# Stepwise changes to a nanobody designed against a DUF4177 domain-containing protein

The target was a DUF4177 domain-containing protein from Prevotellaceae.

Target sequence: MWGIYYKVNGKGQYKNYMDGTYTEMKKASDELIARATAKGFKMIRRAQGTGGVNLTYSDGKTRVEIVYVENERDREWLAFFDKCQAEREAKAA

Starting nanobody, numbered sequentially along the chain: QVQLVESGGGLVQPGGSLRLSCAASGFTISTAFMGWYRQAPGKQRELVARFLIGVSADYADSVKGRFTISGDNAKNTVYLQMNSLKPEDTAVYYCNARLLIGGSYFDYYEYWGQGTQVTVSS

Here is the predicted structure of the unmutated complex.
Amino acid sequence: MWGIYYKVNGKGQYKNYMDGTYTEMKKASDELIARATAKGFKMIRRAQGTGGVNLTYSDGKTRVEIVYVENERDREWLAFFDKCQAEREAKAA
Amino acid sequence: QVQLVESGGGLVQPGGSLRLSCAASGFTISTAFMGWYRQAPGKQRELVARFLIGVSADYADSVKGRFTISGDNAKNTVYLQMNSLKPEDTAVYYCNARLLIGGSYFDYYEYWGQGTQVTVSS
Repeated sequence: MWGIYYKVNGKGQYKNYMDGTYTEMKKASDELIARATAKGFKMIRRAQGTGGVNLTYSDGKTRVEIVYVENERDREWLAFFDKCQAEREAKAA
Repeated sequence: QVQLVESGGGLVQPGGSLRLSCAASGFTISTAFMGWYRQAPGKQRELVARFLIGVSADYADSVKGRFTISGDNAKNTVYLQMNSLKPEDTAVYYCNARLLIGGSYFDYYEYWGQGTQVTVSS
């Protein structure tokens, strides 16, 4: 099962855009990217690591990180990572 | 060179306690996501506990209230305090580290220790 997650300007937690099959994920990704491109966003970074693929799009003012994960373990790690980020930000404030 | 070395496993009666240690070298434990996994014969390796020291921890439902993950930054060592042990806790316990390479969650190196055997037997 695939998931697409996103985060705007590196703030807050990753939000789930969709969960589904590879085909459903591909369709949703193409639609998401088409909308971003129509609004003037361009890819400024692509990273591929053990946990999945991470794309960053920007229009010069706003950055959107888009994350693609296949396995349930890395999806659970994403949630834990977000929890830790929120707690660090709360303590630094 | 990253290295994780577990110790503290052994044979214990049900209801007993053990403390596992994971001595880390080659990185600072406060900069990594540290965890404990276990693998019983014929089963897949499963998460037991994980944390970012000083920030937050997660536990498997089966160990909540009985196990505690902690760390000592001065000794660069992670611990798993295991209380109220049950025969179902019998497994090889592995230390795990995830070191982020950049700002991205998905750019990381993952390291495993050699494992330490915990046996809970009446």

All structures were predicted, and each change was judged by a model's computed score for the interface, not by experiment.

## 1. p.Arg50Phe and p.Tyr105Asn

With p.Arg50Phe in the binder's CDR2 and p.Tyr105Asn in CDR3, the modelled interface improved, and this design became the parent. Phe50 kept arginine's contacts with target Trp77 and Phe80 and added Glu76, placing a neutral ring against an aromatic helical surface. Asn105 gave up tyrosine's contact with target Leu78 and its hydrogen bond to the Asp74 backbone, but stayed against Phe81 and hydrogen-bonded to Asn54 and Trp77. This step did not separate the two contributions.

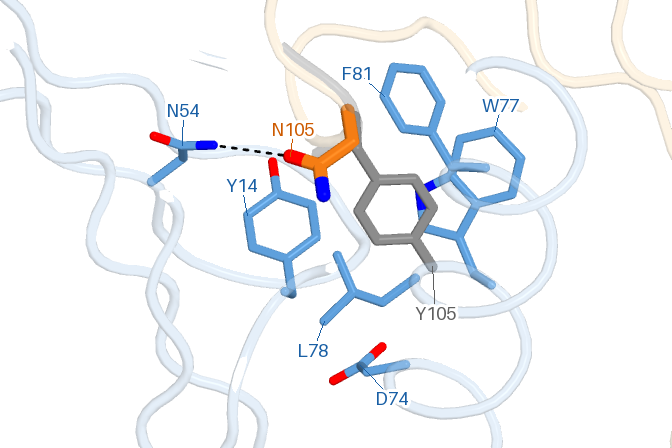
The p.Tyr105Asn change (old side chain gray, new orange) near target Asn54, Trp77 and Phe81 (blue). Each close-up shows one of several predicted models, with close polar atoms joined by dashes; the description keeps to bonds found in a majority of the models.

## 2. p.Leu52Ser and p.Ser104Asp

Combining p.Leu52Ser in CDR2 with p.Ser104Asp in CDR3 gave a design far inferior by the score, and the parent was kept. Leu52 had rested against target Phe80 and Cys84, while Ser104 only grazed target Arg45, Ala47 and Asn54. The variant could not be placed reliably, so lost hydrophobic contact and a poorly accommodated charge both remained possible causes.

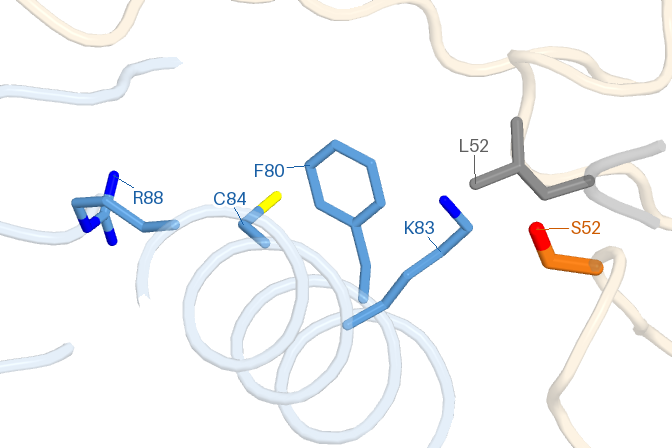
The p.Leu52Ser change beside target Phe80, Cys84 and Arg88.

## 3. p.Leu52Thr and p.Asn105Gln

After p.Leu52Thr and p.Asn105Gln, the modelled interface deteriorated, and neither change was retained. Thr52 still met target Phe80 but no longer reached Cys84. The longer Gln105 lay against target Tyr14, Leu78 and Phe81 and kept the backbone hydrogen bond to Trp77, but lost the bond to Asn54. These losses may have outweighed gains elsewhere, including a salt bridge between binder Arg98 and target Asp74.

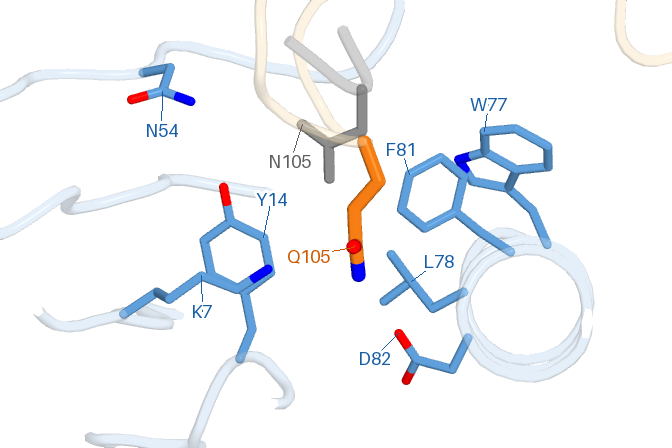
The p.Asn105Gln change among target Tyr14, Asn54, Trp77, Leu78 and Phe81.

## 4. p.Ala57Val and p.Tyr108Glu

The pair p.Ala57Val (CDR2) and p.Tyr108Glu (CDR3) was markedly inferior to the parent and was discarded. The Ala57 backbone had hydrogen-bonded to target Lys83, and Tyr108 had touched target Trp77 while bonding to the Gly51 backbone. No dependable arrangement emerged for the variant. Replacing a ring beside tryptophan with a carboxylate was plausibly costly, although the branched valine could also have contributed.

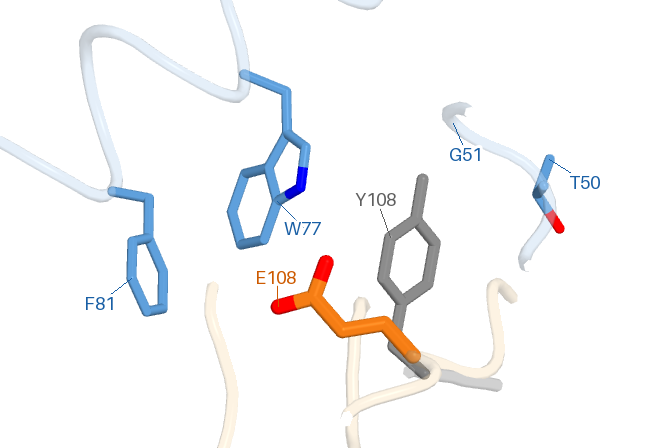
The p.Tyr108Glu change, overlaid on the parent's pose, with target Thr50, Gly51 and Trp77.

## 5. p.Gly54Phe

On its own, p.Gly54Phe in CDR2 made the modelled interface deteriorate sharply, so glycine stayed. In the parent, its backbone hydrogen-bonded to target Lys91; the variant's contacts were too uncertain to interpret. Glycine permits backbone angles that other residues resist, so the loop may have needed that freedom or lacked room for a ring.

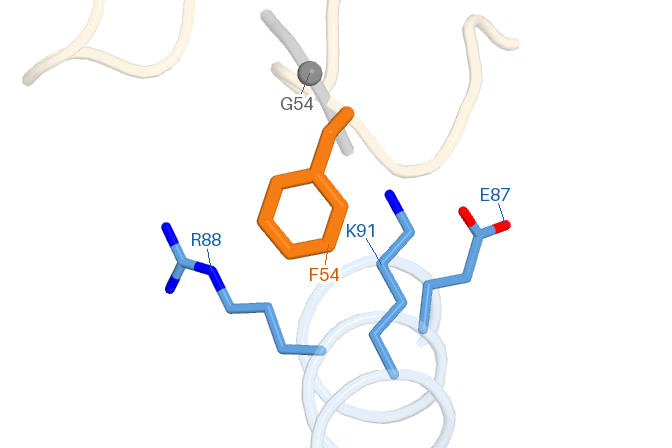
The p.Gly54Phe change, overlaid on the parent's pose, with target Glu87, Arg88 and Lys91.

## 6. p.Ser56Asn and p.Asn96Arg

A variant carrying p.Ser56Asn in CDR2 and p.Asn96Arg in CDR3 proved far inferior by the score and was dropped. Ser56 had contacted target Phe80 and hydrogen-bonded to Glu87, whereas Asn96 had only brushed target Arg73. The new arginine might have been repelled by target Arg73, or asparagine might have disturbed serine's bond, but no trustworthy complex was available to decide.

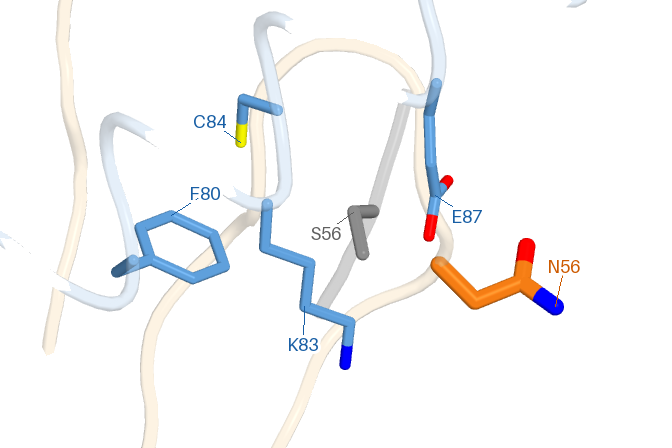
The p.Ser56Asn change, overlaid on the parent's pose, with target Phe80, Lys83 and Glu87.

## 7. p.Val55Tyr and p.Asp107Glu

With p.Val55Tyr in CDR2 and p.Asp107Glu in CDR3, the modelled interface deteriorated greatly, and the parent stood. Val55 had sat against target Cys84 and Arg88, and Asp107 had formed a salt bridge with target Arg45. Both replacements were larger, suggesting a problem of fit, although the variant's position on the target was unresolved.

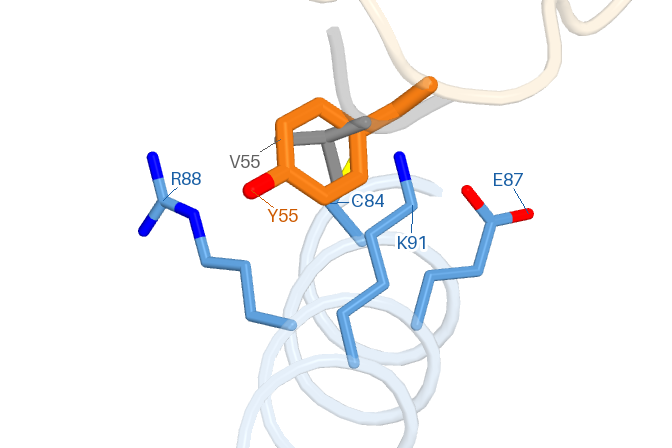
The p.Val55Tyr change near target Cys84, Glu87 and Arg88.

## 8. p.Leu52Asp and p.Arg98Tyr

Together, p.Leu52Asp in CDR2 and p.Arg98Tyr in CDR3 were much inferior by the score and were not carried forward. Leu52 had covered target Phe80 and Cys84, while Arg98 lay against target Trp77, near the like charge of Arg73. The variant had no reliable placement. A carboxylate on a nonpolar patch may have cost more than any relief of repulsion, but tyrosine's own effect was unknown.

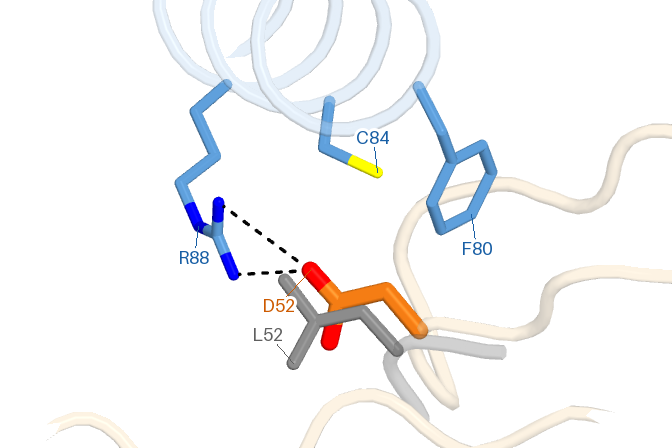
The p.Leu52Asp change beside target Phe80, Cys84 and Arg88.

## 9. p.Ala57Lys

The CDR2 change p.Ala57Lys left the score essentially unchanged and was not adopted. Lys57 made the same backbone hydrogen bond to target Lys83 as alanine, and binder Tyr108 gained contact with target Gly51. An interaction made through the main chain probably explained why so different a side chain was tolerated.

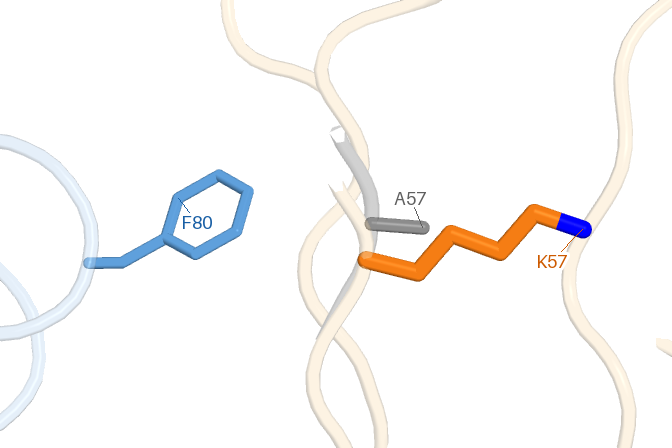
The p.Ala57Lys change with target Phe80.

## 10. p.Asp58Ser

The design with p.Asp58Ser in CDR2 was superior by the score and became the parent. Aspartate had touched target Phe80 and formed a salt bridge with Lys83; serine kept only the Phe80 contact. The contacts therefore did not explain the gain. One possibility is that a small neutral group was easier to strip of water beside the aromatic ring.

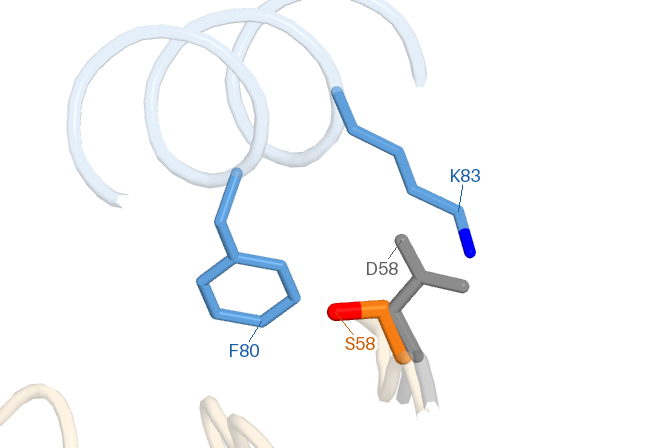
The p.Asp58Ser change beside target Phe80 and Lys83.

## 11. p.Leu52Ala and p.Phe106Ala

Introducing p.Leu52Ala in CDR2 and p.Phe106Ala in CDR3 improved the modelled interface, and both were carried forward. Ala52 retained target Phe80 but lost Cys84, while binder Ile53 and Ser56 gained hydrogen bonds to target Arg88 and Lys83, respectively.

Phe106 had spread across target residues including Val53, Val67, Val69 and Trp77. Ala106 rested only against target Ala47 and Val53, but its backbone pairing extended from Gly49 to Thr50 and Gly51. Smaller side chains may have let the main chains approach more closely, though neither change was tested alone.

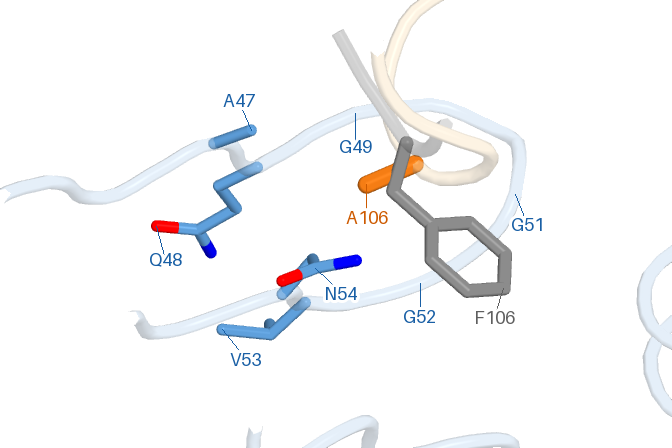
The p.Phe106Ala change near target Ala47, Gly49, Gly51 and Val53.

## 12. p.Phe50Arg

The reversion p.Phe50Arg was far inferior to the parent, and phenylalanine was retained. Arg50 formed a salt bridge with target Glu76 and still touched Phe80, but not Trp77. Binder Ala52 also lost target Phe80, and binder Asn105 lost target Leu78. This isolated change suggested that a long, charged side chain suited the aromatic patch poorly, even with an acidic partner available.

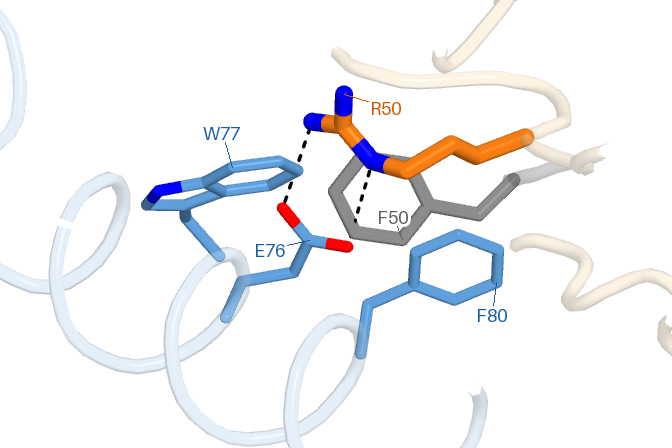
The p.Phe50Arg change beside target Glu76, Trp77 and Phe80.

## 13. p.Asn105Tyr and p.Ala106Phe

When p.Asn105Tyr and p.Ala106Phe restored the starting CDR3, the modelled interface deteriorated severely, and the parent was kept. Tyr105 reached target Val67 but lacked the hydrogen bond to Asn54. Phe106 paired with the backbone of target Thr50 and Gly51 but no longer Gly49. In CDR2, binder Ala57 and Ser58 lost their hydrogen bonds to target Lys83, suggesting that the added bulk disturbed the fit beyond CDR3.

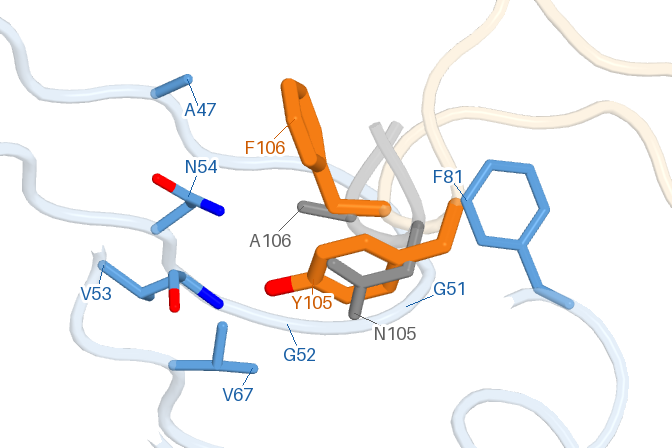
The p.Asn105Tyr and p.Ala106Phe changes with target Ala47, Gly51, Asn54, Val67 and Phe81.

## 14. p.Phe50His and p.Arg98Lys

The combination of p.Phe50His and p.Arg98Lys scored about level with the parent, which remained in place. His50 kept target Glu76 and Phe80 but lost Trp77, so that contact appeared dispensable at this position. Lys98 behaved like arginine, lying against target Trp77 with its positive charge still near Arg73.

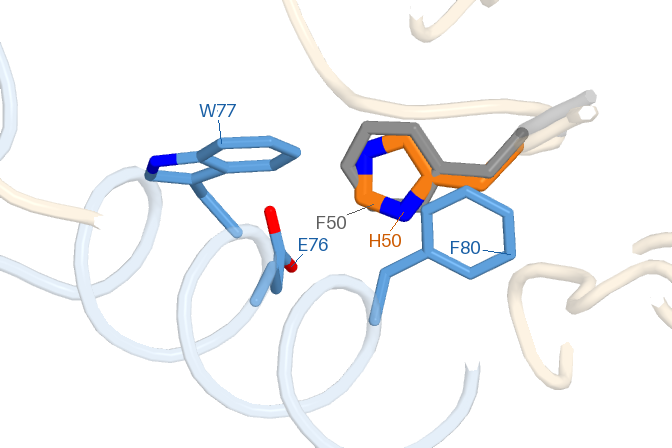
The p.Phe50His change beside target Glu76, Trp77 and Phe80.

## 15. p.Leu100Val and p.Ala106Tyr

The CDR3 changes p.Leu100Val and p.Ala106Tyr yielded a design greatly inferior by the score, and both were dropped. Val100 preserved leucine's contacts with target Trp77 and Phe81. Tyr106 gained a hydrogen bond to target Arg45 but lost the Val53 contact and the backbone bond with Gly49. The resemblance to step 13 pointed to bulk at binder position 106, without excluding a cost from valine.

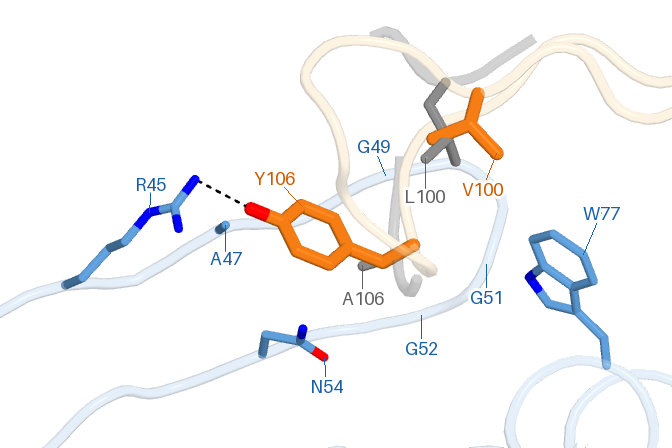
The p.Leu100Val and p.Ala106Tyr changes with target Arg45, Gly49, Gly51 and Trp77.

## 16. p.Phe33Tyr and p.Phe50Leu

With p.Phe33Tyr in CDR1 and p.Phe50Leu in CDR2, the design was comparable to the parent and did not replace it. Tyr33 maintained the ring's contacts with target Trp77, Phe80 and Cys84 and added a hydrogen bond to Arg88. Leu50 held target Phe80 but lost Glu76 and Trp77. The changes may each have been neutral or may have offset one another.

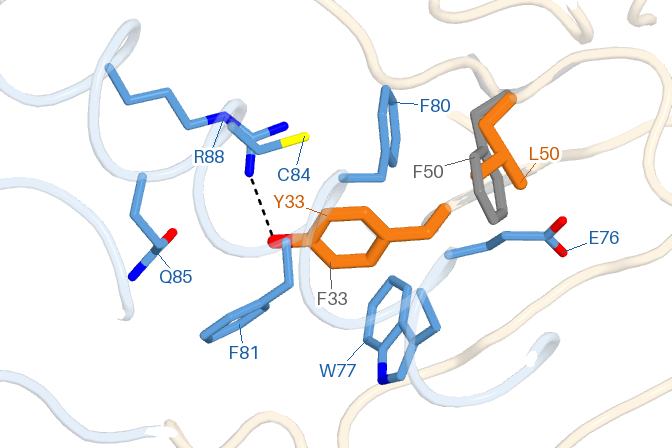
The p.Phe33Tyr and p.Phe50Leu changes with target Trp77, Phe80, Cys84 and Arg88.

## Final design and predicted preferences of the target

The best design arose at step 11 and was far superior to the starting nanobody by the score, with a confidently predicted interface. It carried p.Arg50Phe, p.Leu52Ala, p.Asp58Ser, p.Tyr105Asn and p.Phe106Ala.

Final sequence: QVQLVESGGGLVQPGGSLRLSCAASGFTISTAFMGWYRQAPGKQRELVAFFAIGVSASYADSVKGRFTISGDNAKNTVYLQMNSLKPEDTAVYYCNARLLIGGSNADYYEYWGQGTQVTVSS

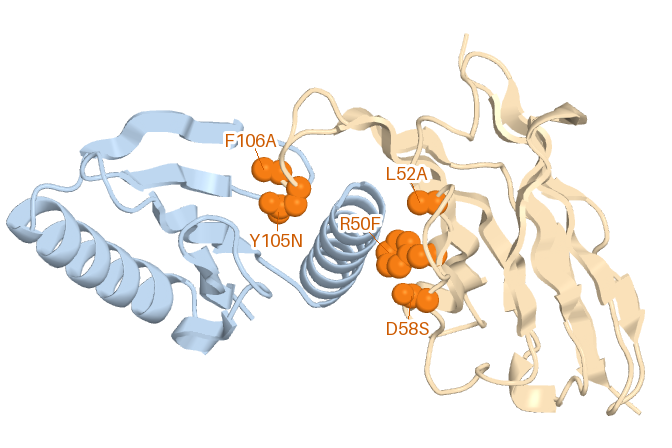
The final complex, with the target pale blue, the binder pale orange and side chains differing from the start as orange spheres.

The predictions favored uncharged, largely hydrophobic cover for the helical face formed by target Trp77, Phe80, Phe81 and Cys84, supplied by binder Phe33, Phe50, Ala52 and Leu100. Binder position 50 strongly preferred phenylalanine to arginine, with histidine and leucine tolerated in paired changes. Designs with polar residues at binder position 52 were inferior, although each carried a second change.

Along target Lys83, Glu87, Arg88 and Lys91, the favored CDR2 hydrogen-bonded through its backbone and small side chains. It preferred glycine to phenylalanine at 54 and serine to aspartate at 58, retained Val55 and Ser56, and accepted lysine at 57.

In CDR3, the predictions favored Asn105, bonded to target Asn54, and a small Ala106, paired with the backbone of the target's Gly49–Gly51 loop, with binder Tyr108 alongside. They argued against bulky rings at binder positions 105 and 106, on evidence from paired changes, and against placing charge beside target Phe80 for the sake of a salt bridge.